Q: The target is an ACT domain-containing protein from a Gemmatimonadota bacterium, with this sequence: MIARYRLSALMENSSALLLRFFACLVRHRIEILGIACTNPAGSPVYEMELSVRADADHVRRAVKQIGAFVGVVEIDYRMEEDDAPQVPSSRGGS

The starting binder is: NIKKSMKRARKKAEKTLDKLIKKNPSLKDEKDEILEAFDAVIEDAEEAEAAEEAEADEEEVDDLEYYLIQTIKLVAKLKLALKDDKALYLPIPA

In silico complex, binder last:
């Protein structure tokens, strides 16, 4: 099942780690839709947020592998609900 | 053959990185680290082919080479943005 996901990673500021990170995503056929990256005030660790489109199983496997990389403090993902934020479908009674 | 494609990708990666360094000399200090990481990515890809994930038909191998070169450009952009603690928001990488 292909869906949109948001990946959140906290990782070291290393060009090598960044390369391995993106290569892992590409190898698992994860389409990167957008990237937001910040590094607070010279911290050795920076925050990475990605919006991706991929198969659920591919994201799960990629995130598991990336989480094992030396230098990745944490990584998590969640499915993005595109709209229907709260379809007040009026709950016709259950 | 994945080994030939990856050797080609490795040569292309170095050339691409040299071009980026010419445009942005501050990347010079990261060249060796990036190429070392690239070698590790190639090893991962070759191990995946040798294992039961032998989906390395010529089409997939060519796609992987292409996308690996794109990741070098992405890493360069991120490293440049991170020099100033800038949020970098990129449209879809090719």
């Amino acid at each position: 099942m292909i869906a949109r996901y948001r990946l959140s990673a906290l990782m070291e500021n290393s060009s090598a780690l960044l390369l391995r990170f993106f290569a892992c995503l590409v190898r698992h056929r994860i389409e990167i839709l957008g990237i937001a990256c910040t590094n607070p005030a010279g911290s050795p660790v920076y925050e990475m947020e990605l919006s991706v489109r991929a198969d659920a199983d591919h994201v799960r496997r990629a995130v598991k592998q990336i989480g094992a990389f030396v230098g990745v403090v944490e990584i998590d993902y969640r499915m993005e609900e595109d709209d229907a934020p709260q379809v007040p479908s009026s709950r016709g009674g259950s | 053959n994945i080994k030939k494609s990856m050797k080609r990708a490795r040569k292309k990666a170095e050339k691409t990185l040299d071009k980026l360094i010419k445009k942005n000399p501050s990347l010079k200090d990261e060249k060796d680290e990036i190429l070392e990481a690239f070698d590790a990515v190639i090893e991962d890809a070759e191990e995946a082919e040798a294992a039961e994930e032998a989906e390395a038909d010529e089409e997939e191998v060519d796609d992987l080479e292409y996308y690996l070169i794109q990741t070098i450009k992405l890493v360069a952009k991120l490293k440049l943005a991170l020099k100033d603690d800038k949020a970098l928001y990129l449209p879809i990488p090719a």

A: All structures and binding outcomes here are computed predictions, not measurements.

Q: True or false: Leu74Arg + Asp85Gly + Ala87Pro weakens the binder's predicted hold on the target.

A: True, it is predicted to weaken, with no reliable pose. The binder's Leu74 rests against target Phe22 and Ile35, an oily patch that probably suits charged arginine poorly. Proline could also disturb the binder's strand, so the blame is uncertain.

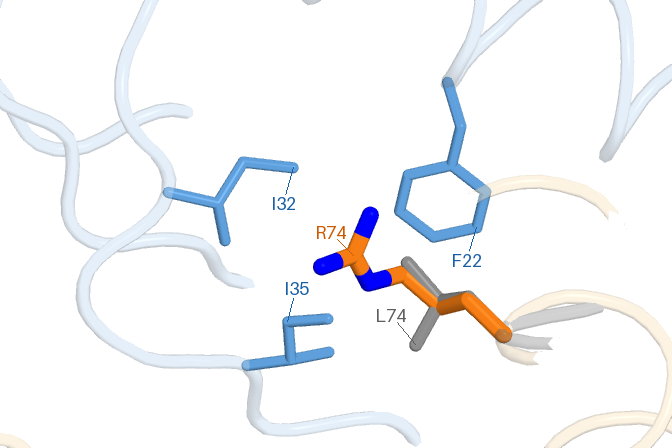
Leu74Arg beside target Phe22, Ile32 and Ile35, with the old side chain gray, the new one orange and target residues blue. Dashes in these pictures mark polar contacts in a single prediction; a bond that most other predictions lack is treated as absent in the text.

Q: I wonder whether Ile92Leu makes it a weaker binder.

A: Not weaker, just equivalent in the prediction. This loop residue trades target Leu33 for neighboring Ile32, one hydrophobic partner for another. The starting design remains the baseline.

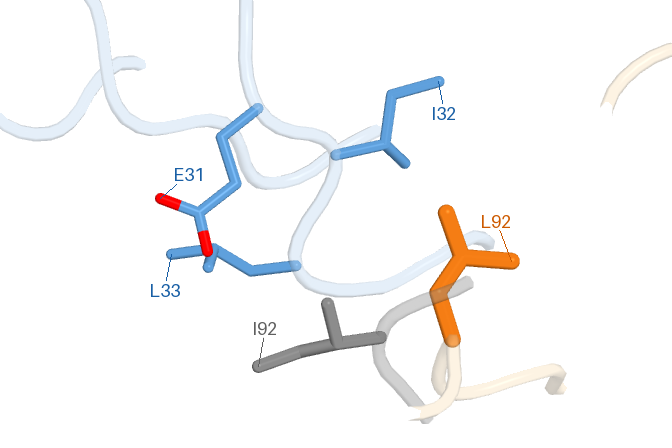
Ile92Leu with target Glu31, Ile32 and Leu33.

Q: Is Ala37Trp + Lys86Ala + Leu88Val a stronger or weaker binder than the baseline?

A: Weaker, by prediction, and its placement is uncertain. The binder's Ala37 sits against Ala16 and Leu19 on the target's helix, where tryptophan may not fit, though the other edits could contribute.

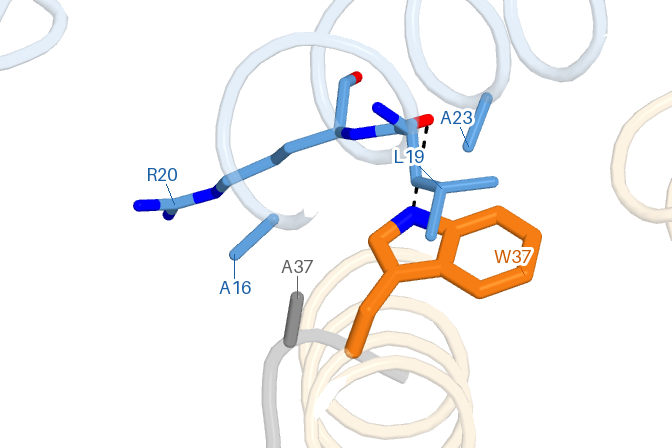
Ala37Trp with target Ala16, Leu19, Arg20 and Ala23.

Q: Is Glu33Leu + Phe38Met + Glu53Tyr + Leu88Tyr a weaker or stronger partner for the target?

A: Weaker, the prediction suggests, again without a trustworthy pose. Leucine cannot reproduce the side-chain hydrogen bond from binder Glu33 to target Ser14, and methionine replaces a ring resting on target Leu19. Either might matter.

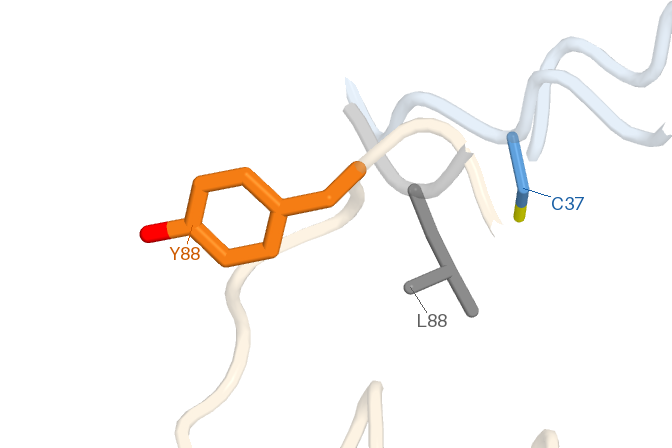
Leu88Tyr beside target Cys37.

Q: True or false: Ala37Gly + Tyr67Ile + Val75Thr makes it a weaker binder.

A: False, it is predicted to be stronger and becomes the baseline. The binder's Ile67 reaches target Ala23 and Arg27 as well as Val26, tyrosine's partner. Gly37 only grazes the target, and Thr75 keeps target Leu18 and Leu19 but leaves Ser15 and Phe22. Binder Glu33 gains a hydrogen bond to the backbone of target Ser15. Smaller side chains may let the helices settle together, but no single edit can be credited.

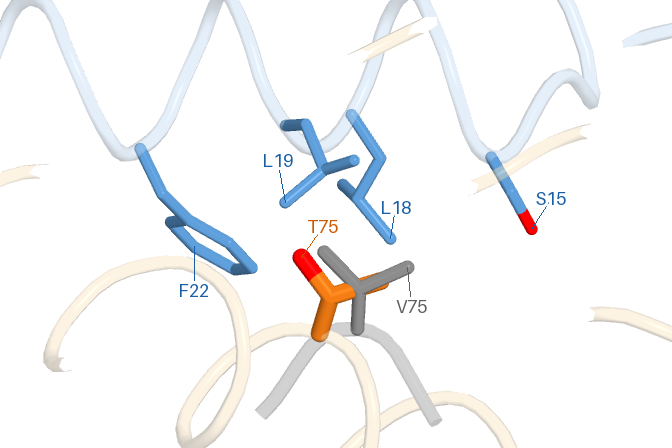
Val75Thr with target Ser15, Leu18, Leu19 and Phe22.

Q: Could you tell me whether Thr71Gly weakens binding?

A: Not weaker; stronger, in fact, as modelled, and it is carried forward. Threonine lies against target Leu19, Phe22 and Ala23, which glycine hardly touches. Yet binder Asp44 now meets target Arg20, and binder Thr75 hydrogen-bonds to the backbone of target Leu19. Removing the side chain plausibly lets the helices seat better.

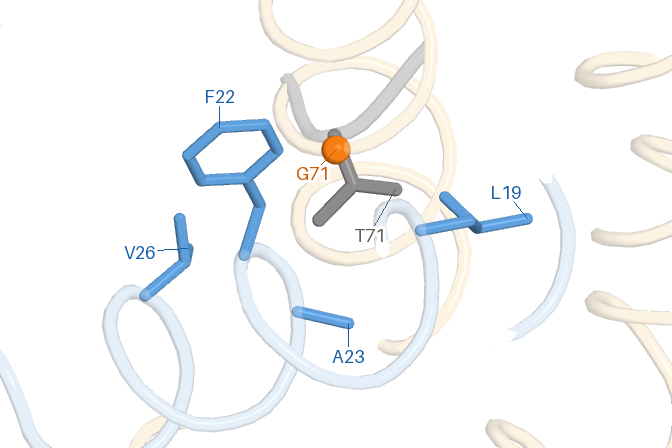
Thr71Gly with target Leu19, Phe22, Ala23 and Val26.

Q: Does Glu30Pro + Gly71Gln + Leu74Val bind more strongly or more weakly than the baseline?

A: Much more weakly, by prediction, with no dependable pose. Glutamine refills the space just cleared, proline removes a hydrogen bond to target Ser15 and may distort the binder's helix, and valine shortens the side chain facing target Phe22. Their effects cannot be separated.

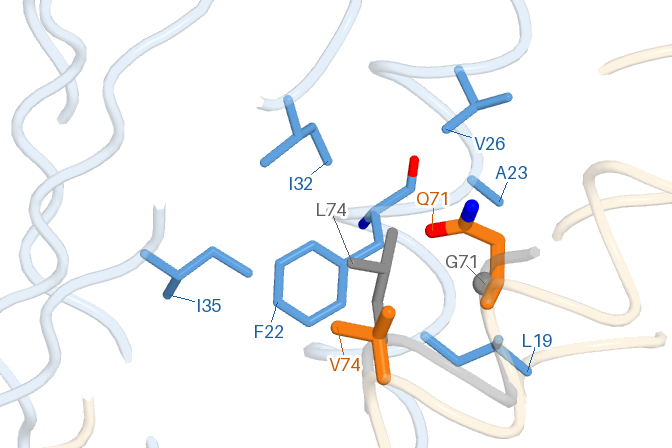
Gly71Gln and Leu74Val with target Leu19, Phe22, Ala23, Val26, Ile32 and Ile35.

Q: Is Asp57Ser + Tyr66Gln + Leu78Ser a weaker or stronger partner?

A: Far weaker, the prediction suggests. Binder position 57 loses its salt bridge to target Arg61, and position 66 largely releases target Val26. Leu78 nestles among target Leu18, Phe22, Cys37 and Met48, whereas small, polar serine keeps only Phe22. The losses may add up.

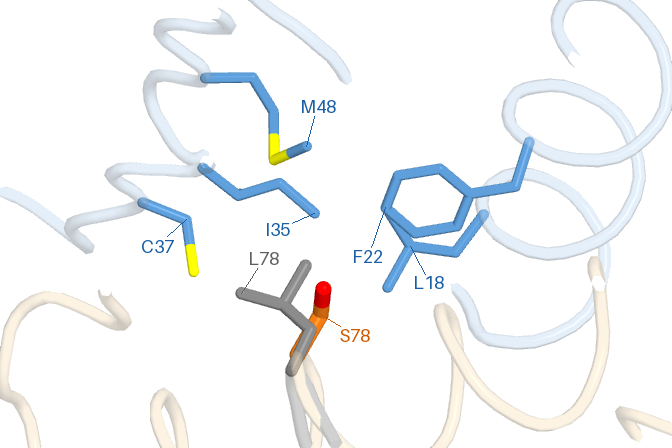
Leu78Ser with target Leu18, Phe22, Ile35, Cys37 and Met48.

Q: True or false: Glu55Asp + Ile72Leu + Leu88Phe weakens binding.

A: False, predicted binding strengthens, making this the baseline. Where leucine only brushes the target's strand, the binder's Phe88 lies against target Cys37 and pairs with its backbone. Binder Lys86 adds a backbone bond to target Asn39. Asp55 has no lasting contact and Leu72 eases off target Leu19, so better strand pairing is a plausible, unproven explanation.

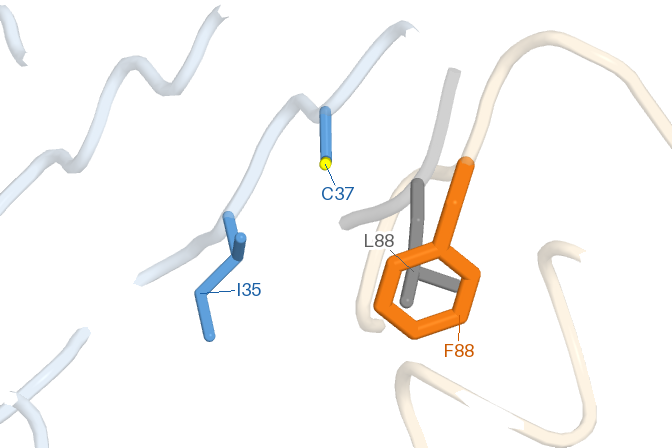
Leu88Phe with target Ile35 and Cys37.

Q: I wonder whether Ala40Glu + Asp44Ala + Leu72Gln makes a weaker binder.

A: Yes, a much weaker one in the prediction. The binder's Ala40 and Asp44 both touch target Arg20, with Asp44 forming a salt bridge. Neither replacement holds a contact, so the new glutamate does not take over the charge pairing. Gln72 still just skims target Leu19. Losing the hold on that arginine is the likeliest cause.

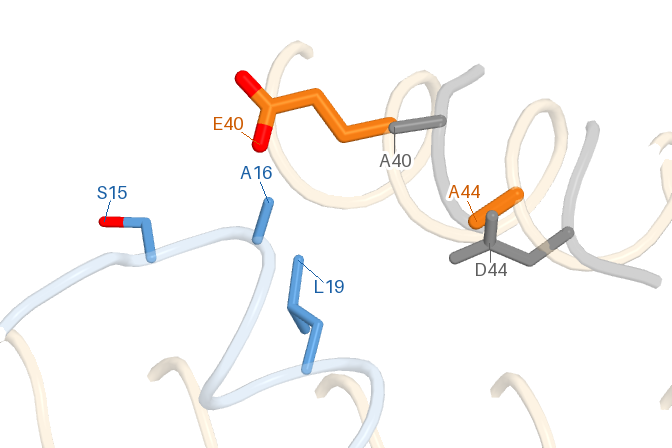
Asp44Ala and Ala40Glu, with the old binder overlaid on the new pose, near target Ser15, Ala16 and Leu19.

Q: Is Leu68Met + Phe88Tyr + Ile92Trp stronger or weaker than the baseline?

A: Neither; it is predicted to be about on par and is not kept. The binder's Trp92 spreads along the target from Ile32 to Ile35 and bonds to Leu33's backbone. However, Tyr88 retains only the backbone bond to target Cys37, Met68 has no lasting contact, and the bond to target Asn39 disappears. Gains and losses may cancel.

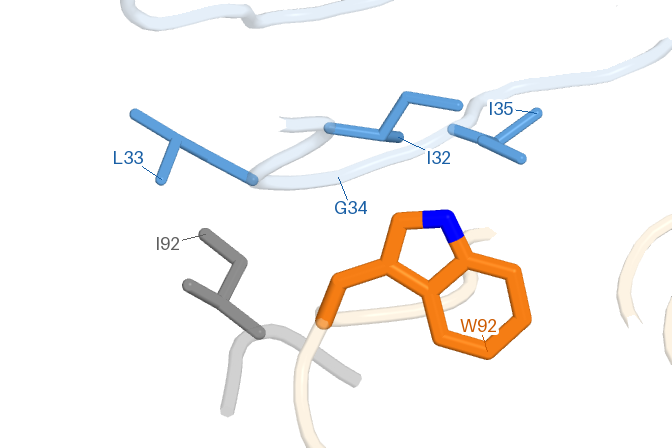
Ile92Trp with target Ile32, Leu33, Gly34 and Ile35.

Q: Is Glu60Ile + Leu78Ser + Tyr89Phe a weaker or stronger partner?

A: Apparently neither, as computed, so the baseline stays. The binder's Ile60 exchanges a salt bridge to target Arg27 for nonpolar contact with Arg27 and His28, while Phe89 keeps target Ala36. Ser78 gives up most of its packing, yet the variant holds. Serine there is therefore not always costly, and its earlier companions may have mattered.

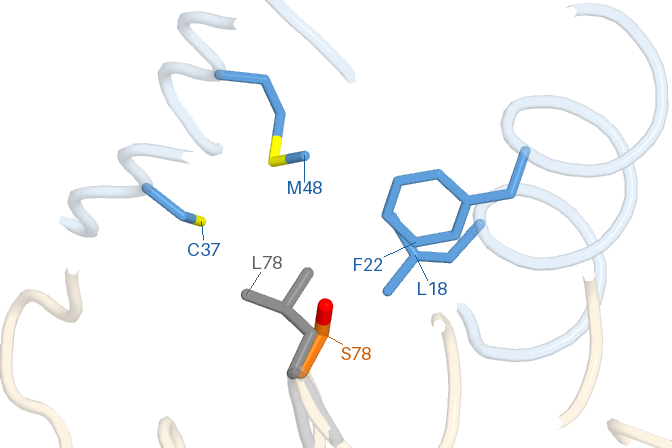
Leu78Ser with target Leu18, Phe22, Cys37 and Met48.

Q: True or false: Leu90Ile makes it a weaker binder.

A: False; predicted binding barely shifts, and the edit is set aside. This strand residue loses its packing against target Ile35 but keeps their backbone hydrogen bond, which may be what matters more.

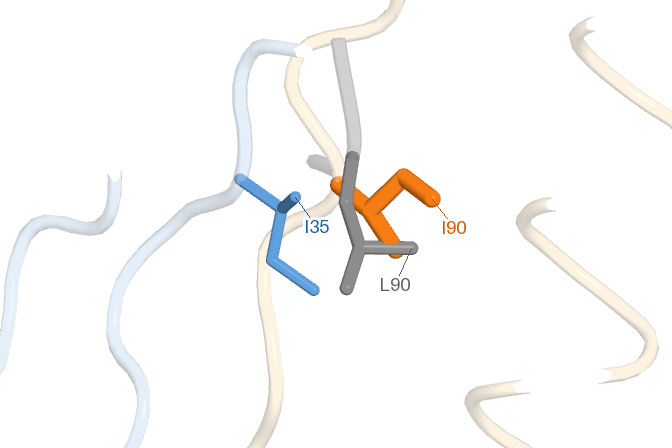
Leu90Ile beside target Ile35.

Q: Could you tell me whether Ala45Phe + Leu78Val + Ala87Lys + Leu90Ile weakens binding?

A: Not weaker; it is predicted to be stronger and becomes the baseline. The binder's Val78 keeps target Leu18 and Phe22 and swaps Cys37 for Ile35, staying among hydrophobic neighbors. Phe45 grazes target Arg27, which binder Ala48 now contacts, and Lys87 remains peripheral. Leu90Ile is neutral alone, so the gain probably involves the other edits.

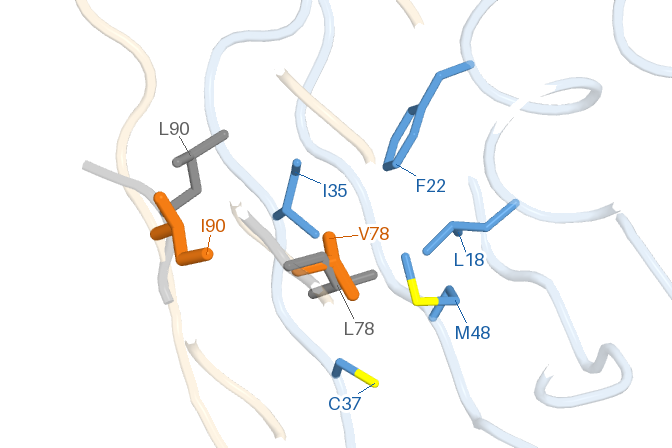
Leu78Val and Leu90Ile with target Leu18, Phe22, Ile35, Cys37 and Met48.

Q: Is Glu30Phe + Ile92Leu + Pro93Thr stronger or weaker than the baseline?

A: Neither; predicted binding is about level, and the baseline stands. The binder's Phe30 loses the hydrogen bond to target Ser15, but binder Glu33 gains one, perhaps compensating. Leu92 preserves isoleucine's contacts, and Thr93 adds a touch on target Leu33.

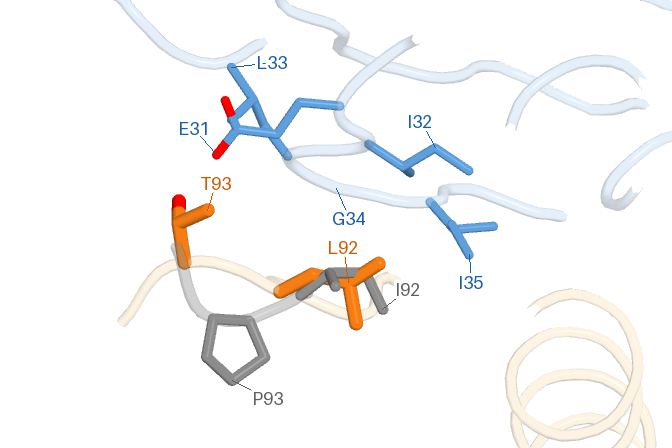
Ile92Leu and Pro93Thr along the target from Glu31 to Ile35.

Q: Is Gly37Asp + Phe45Met + Glu60Asp + Ile67Val a weaker or stronger partner?

A: Far weaker, according to the prediction. Shorter Asp60 loses glutamate's salt bridge to target Arg27 and its hydrogen bonds to His28 and Arg29. The binder's Asp37 bonds to target Ser15 and Ala16, but binder Glu30 and Glu33 lose bonds to Ser15, suggesting that it displaces them. Met45 has no lasting contact, while Val67 keeps isoleucine's partners and adds target Val26. Isoleucine was tolerated at position 60, so the lost salt bridge may not explain the drop alone.

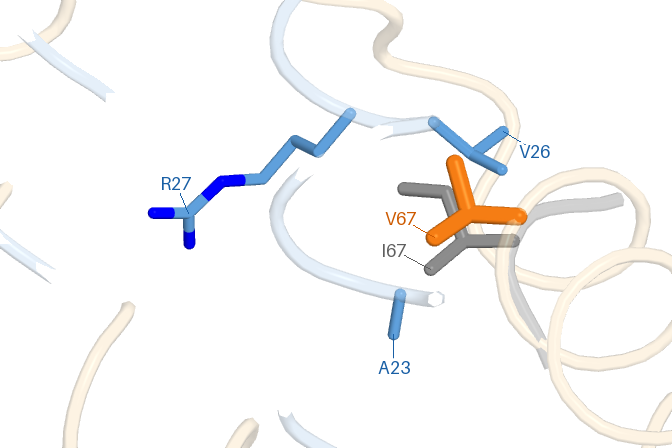
Ile67Val with target Ala23, Val26 and Arg27.

Q: True or false: Leu82Asn + Pro91Asp + Ile92Leu weakens binding.

A: False; predicted binding hardly moves, and the edits are dropped. The binder's Asn82 leaves target Cys37 but adds a hydrogen bond to target Tyr46, whose hydroxyl can suit a polar neighbor. Asp91 stays marginal, and Leu92 again matches isoleucine.

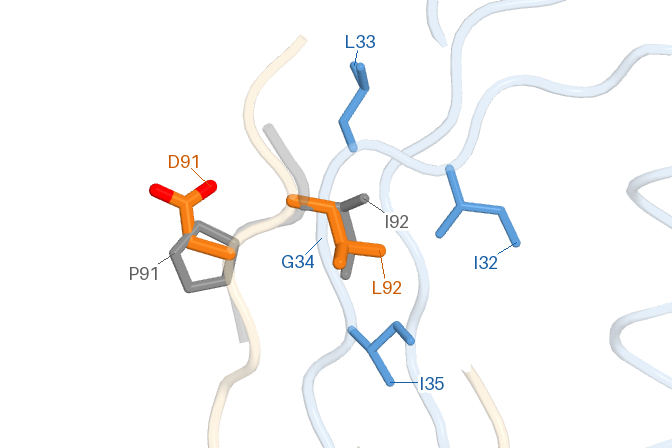
Ile92Leu and Pro91Asp with target Ile32, Leu33, Gly34 and Ile35.

Q: I wonder whether Thr75Val makes a weaker binder.

A: Not weaker, just equivalent as modelled, so threonine stays. Valine, similar in shape, replaces the hydrogen bond to target Leu19's backbone with packing on target Leu19 and Phe22, apparently an even trade.

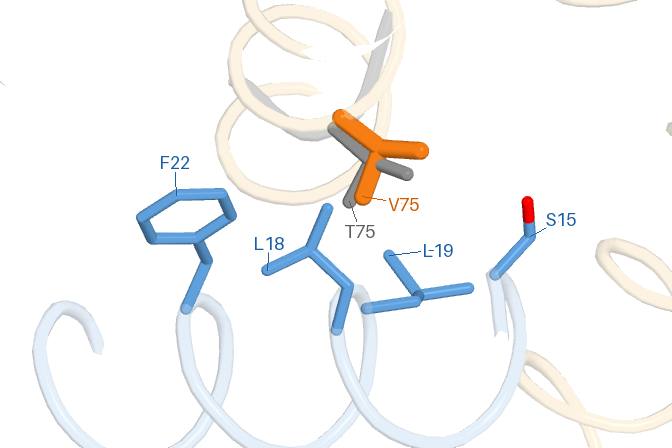
Thr75Val with target Ser15, Leu18, Leu19 and Phe22.

Q: Is Lys79Leu stronger or weaker than the baseline?

A: Neither, about on par in the prediction, and it is not kept. Leucine gives up lysine's hydrogen bond to target Asn13, stays against target Ser15 and adds target Leu18. That hydrogen bond seems replaceable by hydrophobic contact.

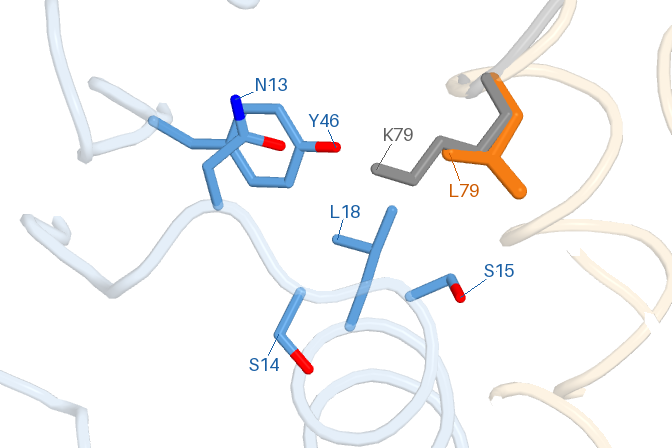
Lys79Leu with target Asn13, Ser14, Ser15, Leu18 and Tyr46.

Q: Which design is best overall?

A: The baseline established by Ala45Phe + Leu78Val + Ala87Lys + Leu90Ile. It also carries Ala37Gly, Glu55Asp, Tyr67Ile, Thr71Gly, Ile72Leu, Val75Thr and Leu88Phe. It is predicted to bind far better than the start, with a confidently modelled interface.

Its sequence is: NIKKSMKRARKKAEKTLDKLIKKNPSLKDEKDEILEGFDAVIEDFEEAEAAEEADADEEEVDDLEYILIQGLKLTAKVKLALKDDKKFYIPIPA

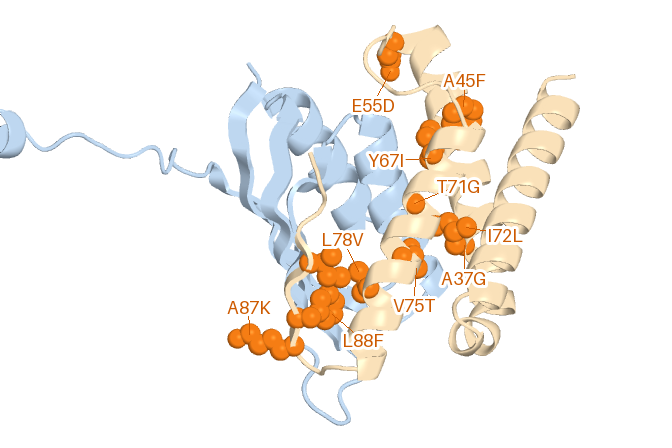
The final complex, with the target pale blue, the binder pale orange and side chains that differ from the start as orange spheres.

Q: What does this target want from a binder?

A: The predictions favor compact side chains against the target's helix. Glycine at binder position 71 is the only edit to improve predicted binding alone, and glycine at 37 and isoleucine at 67 belong to another gain. Leu74, threonine or valine at 75, and Val78 cover the target's hydrophobic patch around Leu18 and Phe22.

Polar contacts surround that patch. The binder's Glu30 and Glu33 hydrogen-bond around target Ser14 and Ser15, Asp44 pairs with target Arg20, and Glu60 with target Arg27. Binder residues 86, 88, 90 and 92 bond backbone to backbone along the target's strand and adjoining loop, with phenylalanine favored at 88 and several hydrophobic residues tolerated at 92. Positions 79 and 82 appear to accept polar or nonpolar side chains.

The predictions argue against larger residues at binder positions 37 and 71, replacing Leu74 with arginine or valine, and removing Asp44's charge. Most of these warnings come from combined edits, so each remains an inference.